Interviewer: The target is the bacterial RNA chaperone Hfq: MAEKQKHFGKKNWLVNLTGDNVVVVFLDSKKMSGKLLDVTQYELILKNNKIDSPIIIPKHAVKYVYGVAESNGEDND

The starting binder is an antibody Fv: VH: QVQLQESGPGLVKPSETLSLTCTVSGGSISGHDWSWIRQPPGKGLEWIGYIFLIDITEYNPSLKSRVTISVDTSKKQFSLKLSSVTAADTAVYYCARHYVGAFDDAIDIWGQGTMVTVSS VL: QSALTQPASVSGSPGQSITISCTGTSSDIGGDNYVSWYQQHPGKAPKFMIYDNDDRASGVSNRFSGSKSGNTASLTISGLQAEDEADYYCSSHSSDIPIAFGGGTKLTVL

Predicted complex (target, then binder):
């Protein structure tokens, strides 16, 4: 939920993942993981440990984006 | 420490359905990708399929018509059903967790494997 | 049969270096795909060794290194030890299979 921020005139759940580690699933079923640095109108900006610069991902290539659960903040068992 | 343990019958009759369950301990099942992989005796590894986001599945095209993978989040389990088995389906079956690297998938955690024999 | 070709066996003596190859095509290793490697001792599950072509999994000795050039990925083991005797599998994304395995290589240590 994006209680502090609006994007495109509506709540944007993708923007709520900004700052989190995510997995991006592409239309060809390829995957990439990294920290979601920013979400623009047409692009995701991702950073991983393999490429020294930000990775610019056009949204039209993306099928799914989801957050990676952090084990150090999750102790419900 | 995340651990995976396969369970299910070790003997299945031809034409019946092979049914296995993987129990995940020490971590959550959501937010990860989960595979089944098999290895016939003395042979190599074959990827069967995976499930992610609870119900999104992709299967090896060679097995797709006979495979169902599902998740039970409340039990922290995911399951394999392989229908219409033959002797060719005799193998050690592994459940496995994907590691999504900077690029592409790998398998970072394997179960210990369970031998399933298809025999009359 | 596997689309990724590995030699059936390789051998070496303790202290030597050996290389295991994994050869595919432009639709797998030769594309924008990244290779992982697994070690399997007899009767045990595979162990995660290398991912993203050349990154070592946590706890894996720096004697193990991976590389990729063109359609061929390589696993190199330096300072060979008896416990390195195992089967080794490469994997890559291939077409619509996110994890396609090579046929496996048996490493024998003298």
């Amino acid at each position: 939920m994006a209680e502090k921020q609006k994007h495109f005139g509506k709540k944007n759940w993708l923007v709520n993942l900004t700052g989190d580690n995510v997995v991006v699933v592409f239309l060809d079923s390829k995957k990439m993981s990294g920290k979601l640095l920013d979400v623009t109108q047409y692009e995701l900006i991702l950073k991983n440990n393999k490429i020294d610069s930000p990775i610019i991902i056009p949204k039209h290539a993306v099928k799914y984006v989801y957050g990676v659960a952090e084990s150090n903040g999750e102790d419900n068992d | 420490q995340v651990q995976l343990q396969e369970s299910g019958p070790g003997l299945v009759k031809p034409s019946e359905t092979l049914s296995l369950t993987c129990t995940v301990s020490g971590g959550s099942i959501s937010g990860h990708d989960w595979s089944w992989i098999r290895q016939p005796p003395g042979k190599g590894l074959e990827w069967i399929g995976y499930i992610f986001l609870i119900d999104i599945t992709e299967y090896n095209p060679s097995l797709k018509s006979r495979v169902t993978i599902s998740v039970d989040t409340s039990k922290k389990q995911f399951s394999l059903k392989l229908s219409s088995v033959t002797a060719a389906d005799t193998a050690v079956y592994y459940c496995a967790r994907h590691y999504v690297g900077a690029f592409d998938d790998a398998i970072d955690i394997w179960g210990q494997g369970t031998m399933v024999t298809v025999s009359s | 049969q596997s689309a990724l070709t590995q030699p059936a066996s390789v051998s070496g003596s303790p202290g030597q270096s050996i290389t295991i190859s994994c050869t595919g095509t432009s639709s797998d290793i030769g594309g924008d795909n990244y290779v992982s490697w697994y070690q399997q001792h007899p009767g045990k599950a595979p162990k995660f060794m290398i991912y993203d072509n050349d990154d070592r999994a946590s706890g894996v000795s720096n004697r193990f290194s991976g590389s990729k050039s063109g359609n061929t990925a390589s696993l190199t083991i330096s300072g060979l030890q008896a416990e390195d005797e195992a089967d080794y599998y490469c994997s890559s994304h291939s077409s619509d299979i996110p994890i396609a395995f090579g046929g496996g290589t048996k490493l024998t240590v003298l």

Where do they meet?

Designer: On Hfq strands carrying V23, V25, S29 to S33, I55, Y64 and Y66, and on nearby loops, notably N48 to I51. H: and L: mark the binder's heavy and light chains, each numbered sequentially; unprefixed residues are Hfq's. All structures and outcomes here are computed, and none has been checked by experiment.

Interviewer: The first round is H:G27N, at a CDR-H1 glycine with no stable hold on Hfq. Tell me if it compromises binding.

Designer: No, predicted binding is intact. The asparagine hydrogen-bonds to D75, but a polar contact near the target's tail may gain little over contact with water. The starting design remains the current lead.

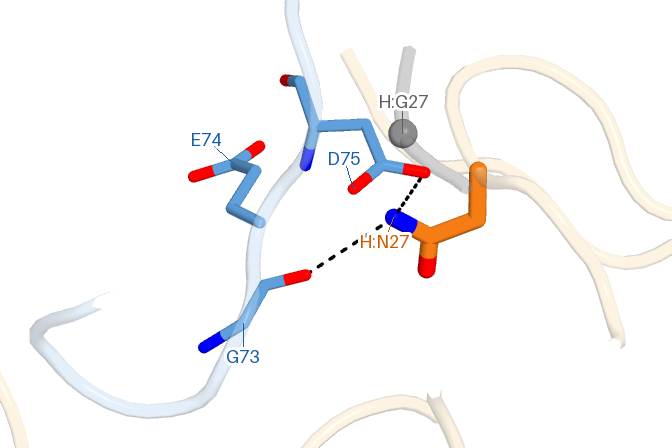
H:G27N beside G73, E74 and D75, with the old residue gray, the new one orange and the target's residues blue. In every panel, a dashed line is a polar contact in that particular model; only those that persist from model to model count as bonds in the text.

Interviewer: H:A102, in CDR-H3, rests against N48 and K50 and makes a backbone hydrogen bond to N48. Describe how the H:A102D variant binds compared with the current lead.

Designer: In the model, much as the lead does, so it isn't kept. The aspartate lies against N48, N49 and K50, bonds to the N49 backbone, and pairs its own backbone with that of S33. Elsewhere, H:D104 and L:D32 lose their bonds to K30, so gains and losses may cancel.

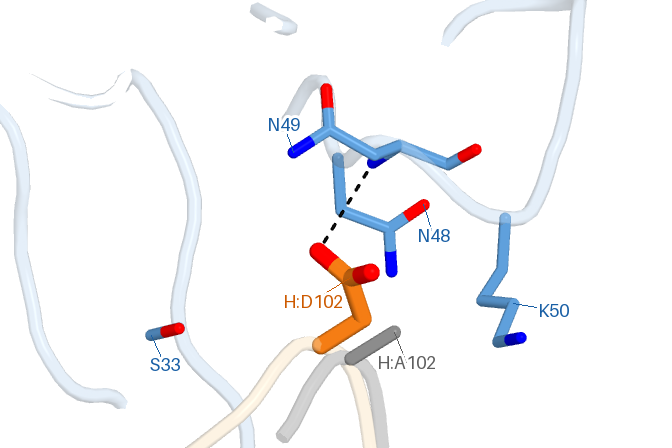
H:A102D with target residues S33, N48, N49 and K50.

Interviewer: H:Y50, in CDR-H2, leans on K31 and hydrogen-bonds to it. Would you expect H:Y50F to loosen the binder's hold?

Designer: No, the predicted hold is about the same, and the tyrosine stays. Phenylalanine lacks the hydroxyl and only grazes K31. That hydrogen bond seems dispensable, perhaps because H:D33 and H:D105 already pair with the lysine.

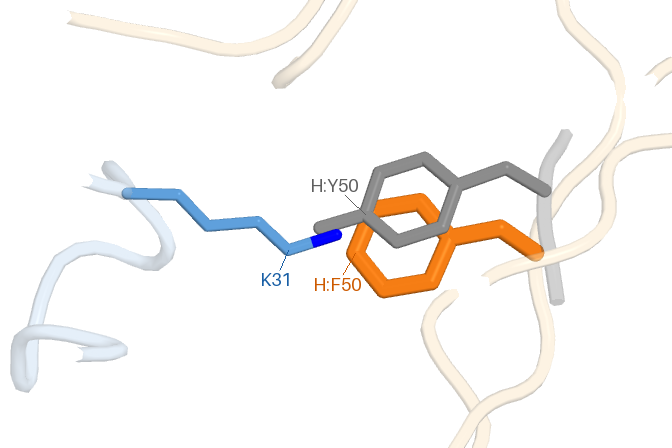
H:Y50F with target residue K31.

Interviewer: H:Y50V takes away that tyrosine's ring as well. Would this variant bind less well than the current lead?

Designer: No, it is expected to bind about as well, and the lead stands. Valine makes no lasting contact with Hfq, so neither ring nor hydroxyl appears to contribute much.

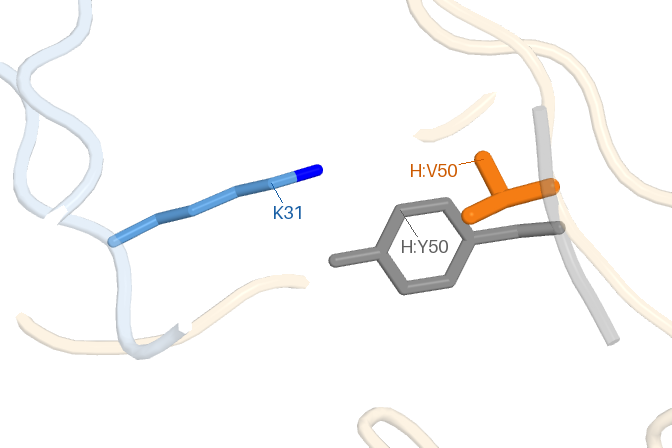
H:Y50V with target residue K31.

Interviewer: H:A102K puts lysine in place of the alanine against N48 and K50. How does it stack up against the current lead?

Designer: Behind it on predicted binding, so it is dropped. The model can't place this variant reliably, which leaves its contacts unknown. Since alanine and aspartate both fit, a long, positive side chain may be crowded here or repelled by K50.

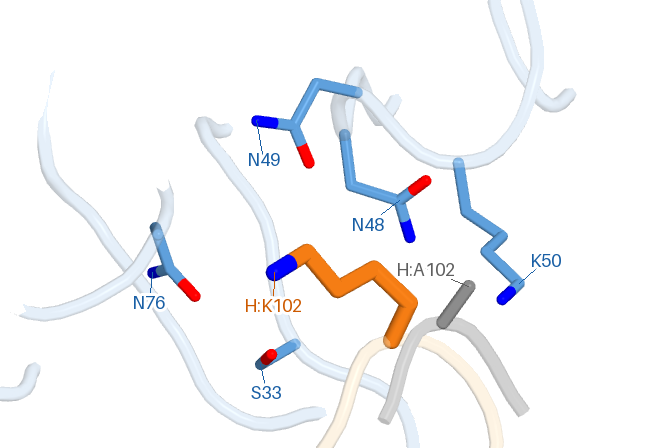
H:A102K with target residues S33, N48, N49, K50 and N76.

Interviewer: H:S28, in CDR-H1, has no regular partner on Hfq. Tell me if H:S28N compromises binding.

Designer: No, computed binding holds level. Asparagine finds no partner either, so this probably just swaps one small polar group for another outside the interface. The serine stays.

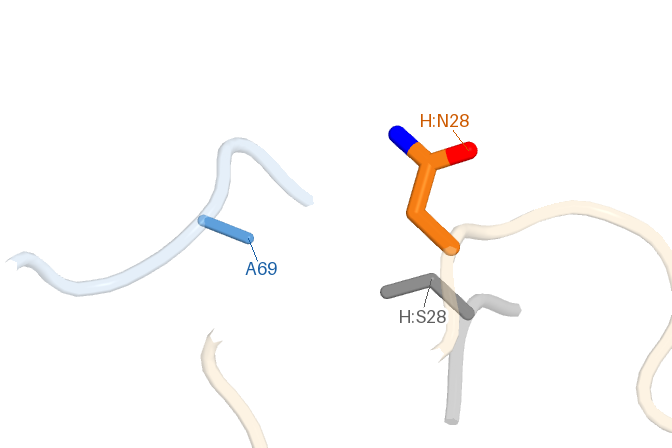
H:S28N with target residue A69.

Interviewer: H:D105, in CDR-H3, lies against K31 and forms a salt bridge with it. Describe how the H:D105W variant binds relative to the current lead.

Designer: More weakly, by prediction, and it is set aside. No dependable bound arrangement emerges. Tryptophan removes the negative charge and adds considerable bulk, and either could be responsible.

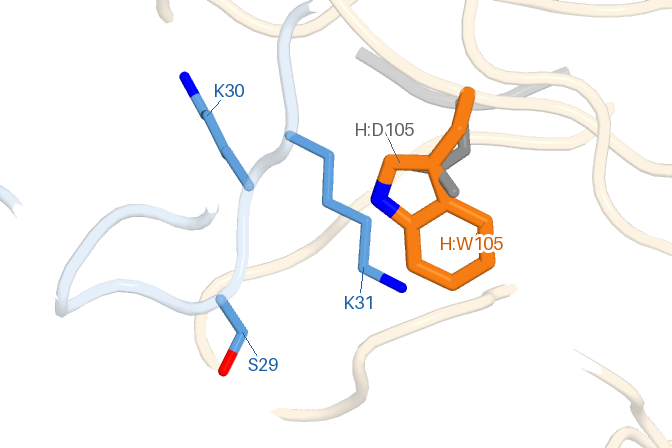
H:D105W with target residues S29, K30 and K31.

Interviewer: H:F103, also in CDR-H3, nestles against M32, K50 and I51. Would you expect H:F103L to loosen the hold?

Designer: Yes, it is predicted to loosen, so phenylalanine stays. The modelled complex is too uncertain to read contacts from. Leucine is hydrophobic too, which suggests this patch needs the reach or flat face of the ring.

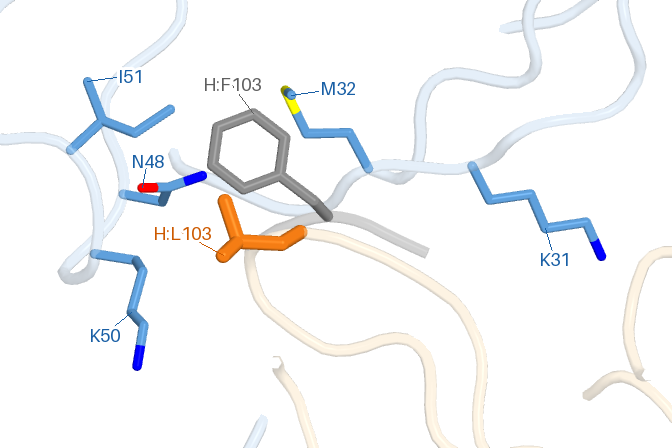
H:F103L with target residues K31, M32, N48, K50 and I51.

Interviewer: L:H93, in CDR-L3, sits against S29 and K30. Would the L:H93E variant bind less well than the current lead?

Designer: No, about as well in the model, and it isn't adopted. Glutamate makes a salt bridge with K30, and the binder shifts. H:A102 gains a backbone bond with S33 and L:D55 a bond to N49, while H:E58 lets go of S29 and some packing around K31 and M32 disappears. It looks like an even trade.

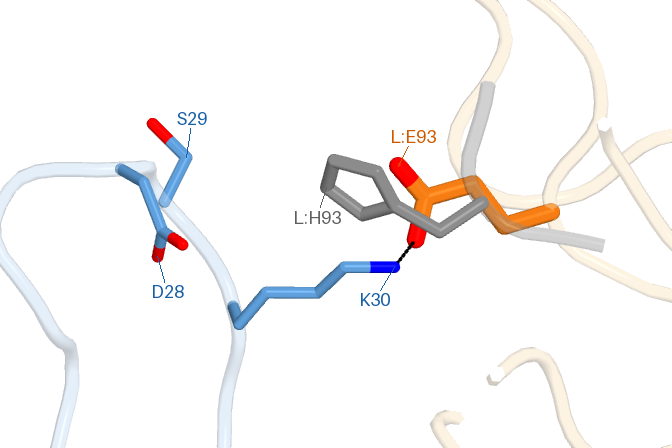
L:H93E with target residues D28, S29 and K30.

Interviewer: H:L53, in CDR-H2, touches the tyrosines Y64 and Y66. How does H:L53M stack up against the current lead?

Designer: Roughly level on predicted binding, so leucine remains. Methionine meets the same tyrosines, and they seem to accept either medium-sized nonpolar side chain.

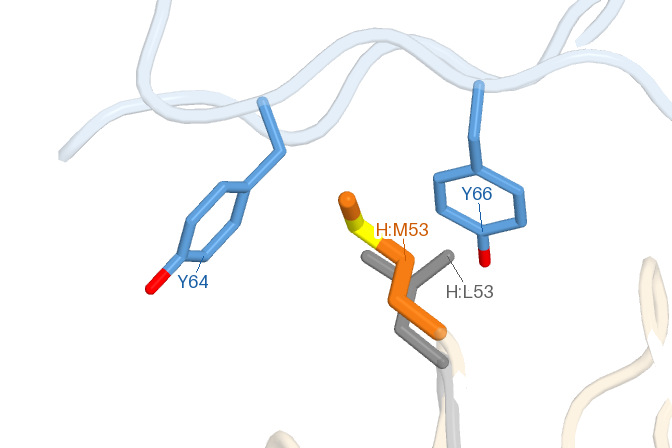
H:L53M with target residues Y64 and Y66.

Interviewer: H:D33, in CDR-H1, has a salt bridge with K31 and a hydrogen bond to Y66. Tell me if H:D33W compromises binding.

Designer: It doesn't; it strengthens predicted binding by a wide margin, and this variant becomes the current lead. Tryptophan still hydrogen-bonds to Y66 and now presses against V25 and K31. H:F103 also reaches N48 and I55, though H:F52 and H:L53 leave Y64 and H:Y50 no longer leans on K31. Covering the valine and the lysine's hydrocarbon stem is probably worth more than the lost salt bridge, especially with H:D105 still there to meet the charge.

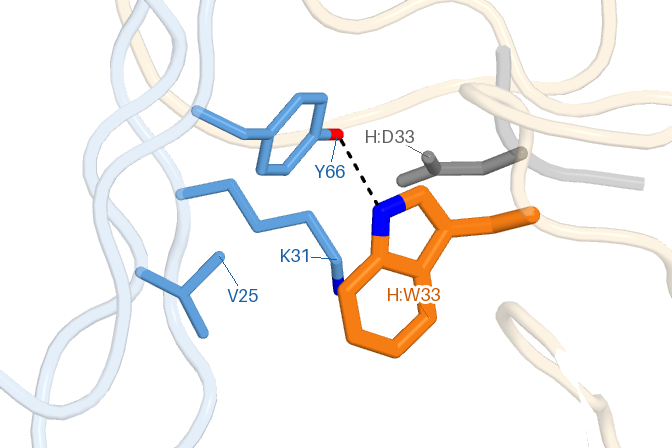
H:D33W with target residues V25, K31 and Y66.

Interviewer: In this lead, H:D104 of CDR-H3 has a salt bridge with K30 and a backbone-to-backbone bond with K31. Describe how the H:D104N variant binds by comparison.

Designer: It is predicted to bind much as the lead does, and isn't carried forward. The neutral asparagine only brushes K31, while H:W33 slips off V25 and L:D32 loses its bond to K30. The contacts don't explain why these losses cost so little.

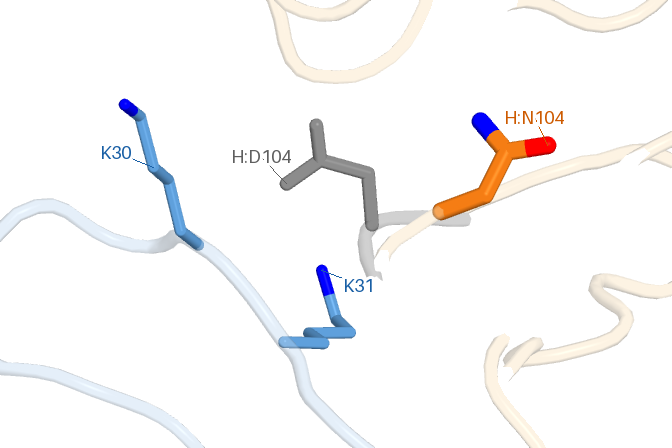
H:D104N with target residues K30 and K31.

Interviewer: H:G101, in CDR-H3, hydrogen-bonds to S33 through its backbone. Would you expect H:G101A to loosen the hold?

Designer: No, the modelled hold is essentially unchanged, and glycine stays. Alanine keeps the same bonds, although H:A102 loses touch with K50 and H:D104 with K30. The main chain appears to do the work here, with room for a methyl group.

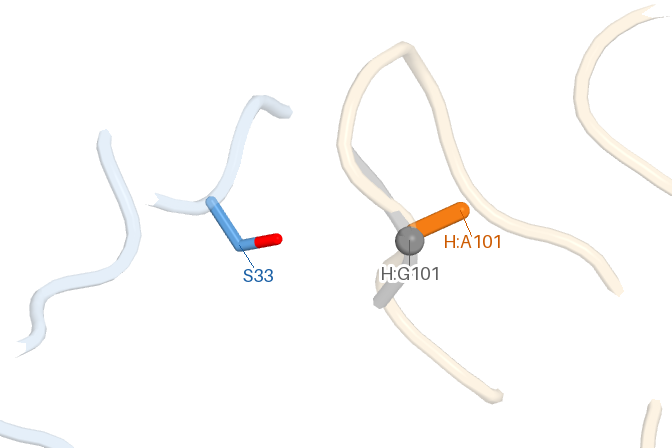
H:G101A with target residue S33.

Interviewer: L:H93 now touches only K30. Would the L:H93W variant bind less well than the current lead?

Designer: No, it is predicted to bind better, and it becomes the current lead, with H:D33W retained. Tryptophan covers both S29 and K30. H:A102 trades its backbone bond to N48 for one to S33, L:D55 gains a bond to N49, and H:Y50 and H:E58 lose theirs to K31 and S29. Glutamate brought no gain here in the earlier lead, so broad surface contact may matter more than charge, though the surrounding changes could contribute.

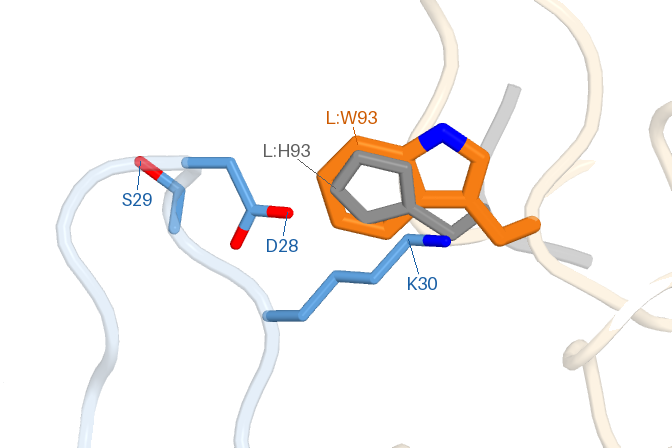
L:H93W with target residues D28, S29 and K30.

Interviewer: H:G27N comes up again, with the glycine now just skimming N76. How does it stack up against the current lead?

Designer: Behind it on computed binding, so it is discarded. The asparagine merely grazes E70, with no bond to D75, and H:A102 loses a backbone bond to S33. That loss may matter, but the contacts don't show how this edit causes it. A change that is neutral in one design can evidently be costly in another.

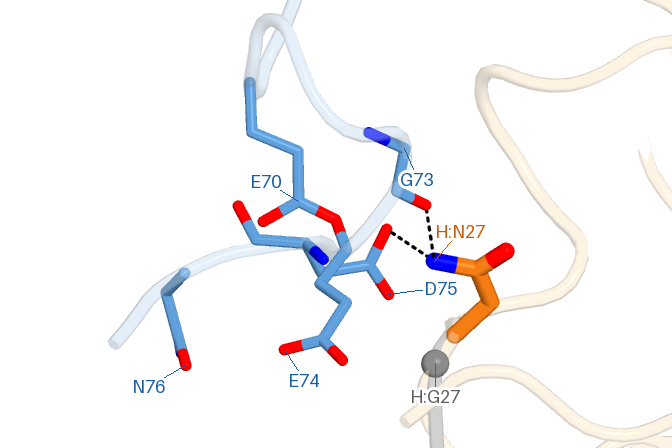
H:G27N with target residues E70, G73, E74, D75 and N76.

Interviewer: H:R97, at the base of CDR-H3, makes no persistent contact with Hfq. Tell me if H:R97K compromises binding.

Designer: No, predicted binding is about the same, and arginine stays. Lysine keeps the positive charge and likewise doesn't engage the target, so there is probably little for the interface to notice.

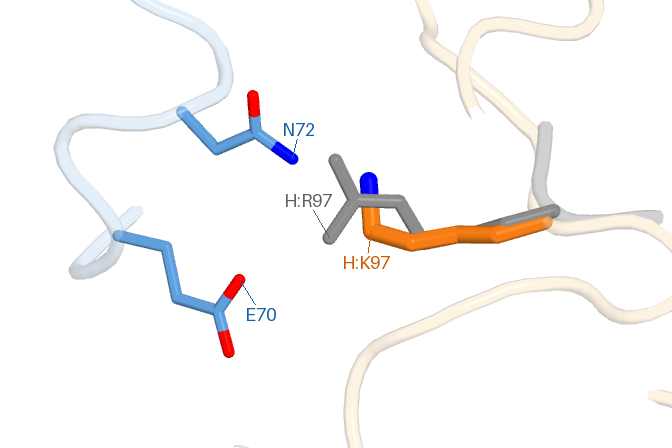
H:R97K with target residues E70 and N72.

Interviewer: Which design comes out best overall?

Designer: The one carrying H:D33W and L:H93W. It is predicted to bind far better than the start, with moderate confidence in the modelled interface. Its sequence is: VH: QVQLQESGPGLVKPSETLSLTCTVSGGSISGHWWSWIRQPPGKGLEWIGYIFLIDITEYNPSLKSRVTISVDTSKKQFSLKLSSVTAADTAVYYCARHYVGAFDDAIDIWGQGTMVTVSS VL: QSALTQPASVSGSPGQSITISCTGTSSDIGGDNYVSWYQQHPGKAPKFMIYDNDDRASGVSNRFSGSKSGNTASLTISGLQAEDEADYYCSSWSSDIPIAFGGGTKLTVL

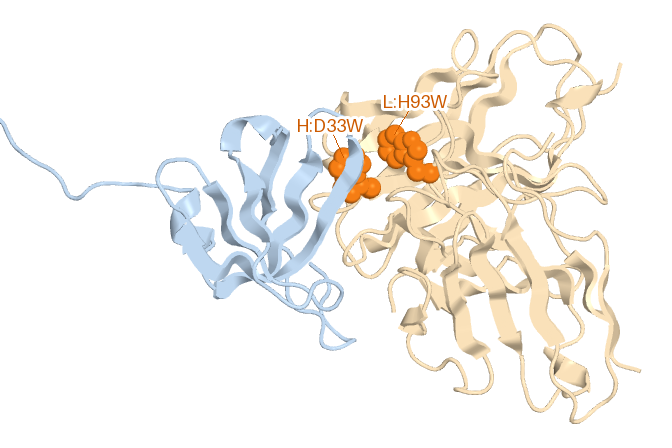
The whole final complex, with Hfq pale blue, the binder pale orange, and the side chains from H:D33W and L:H93W as orange spheres.

Interviewer: What does this target want from a binder?

Designer: The predictions favor large aromatic side chains over its nonpolar patches and lysine stems: tryptophan at H:33 against V25 and K31, with a hydrogen bond to Y66; tryptophan at L:93 over S29 and K30; and phenylalanine at H:103 against M32, K50 and I51. They also favor keeping aspartate at H:105 for K31, and small residues at H:101 and H:102, whose backbones bond to S33. L:D52, L:D54 and L:D55 surround K50, and H:F52 and H:I56 meet Y66 and Y64, but no round probes them.

H:50, H:53 and H:104 appear more forgiving, and an added hydrogen bond or salt bridge is no guarantee of a gain. The changes to avoid, by these predictions, are lysine at H:102, leucine at H:103, tryptophan at H:105 and, once both favored tryptophans are in place, asparagine at H:27.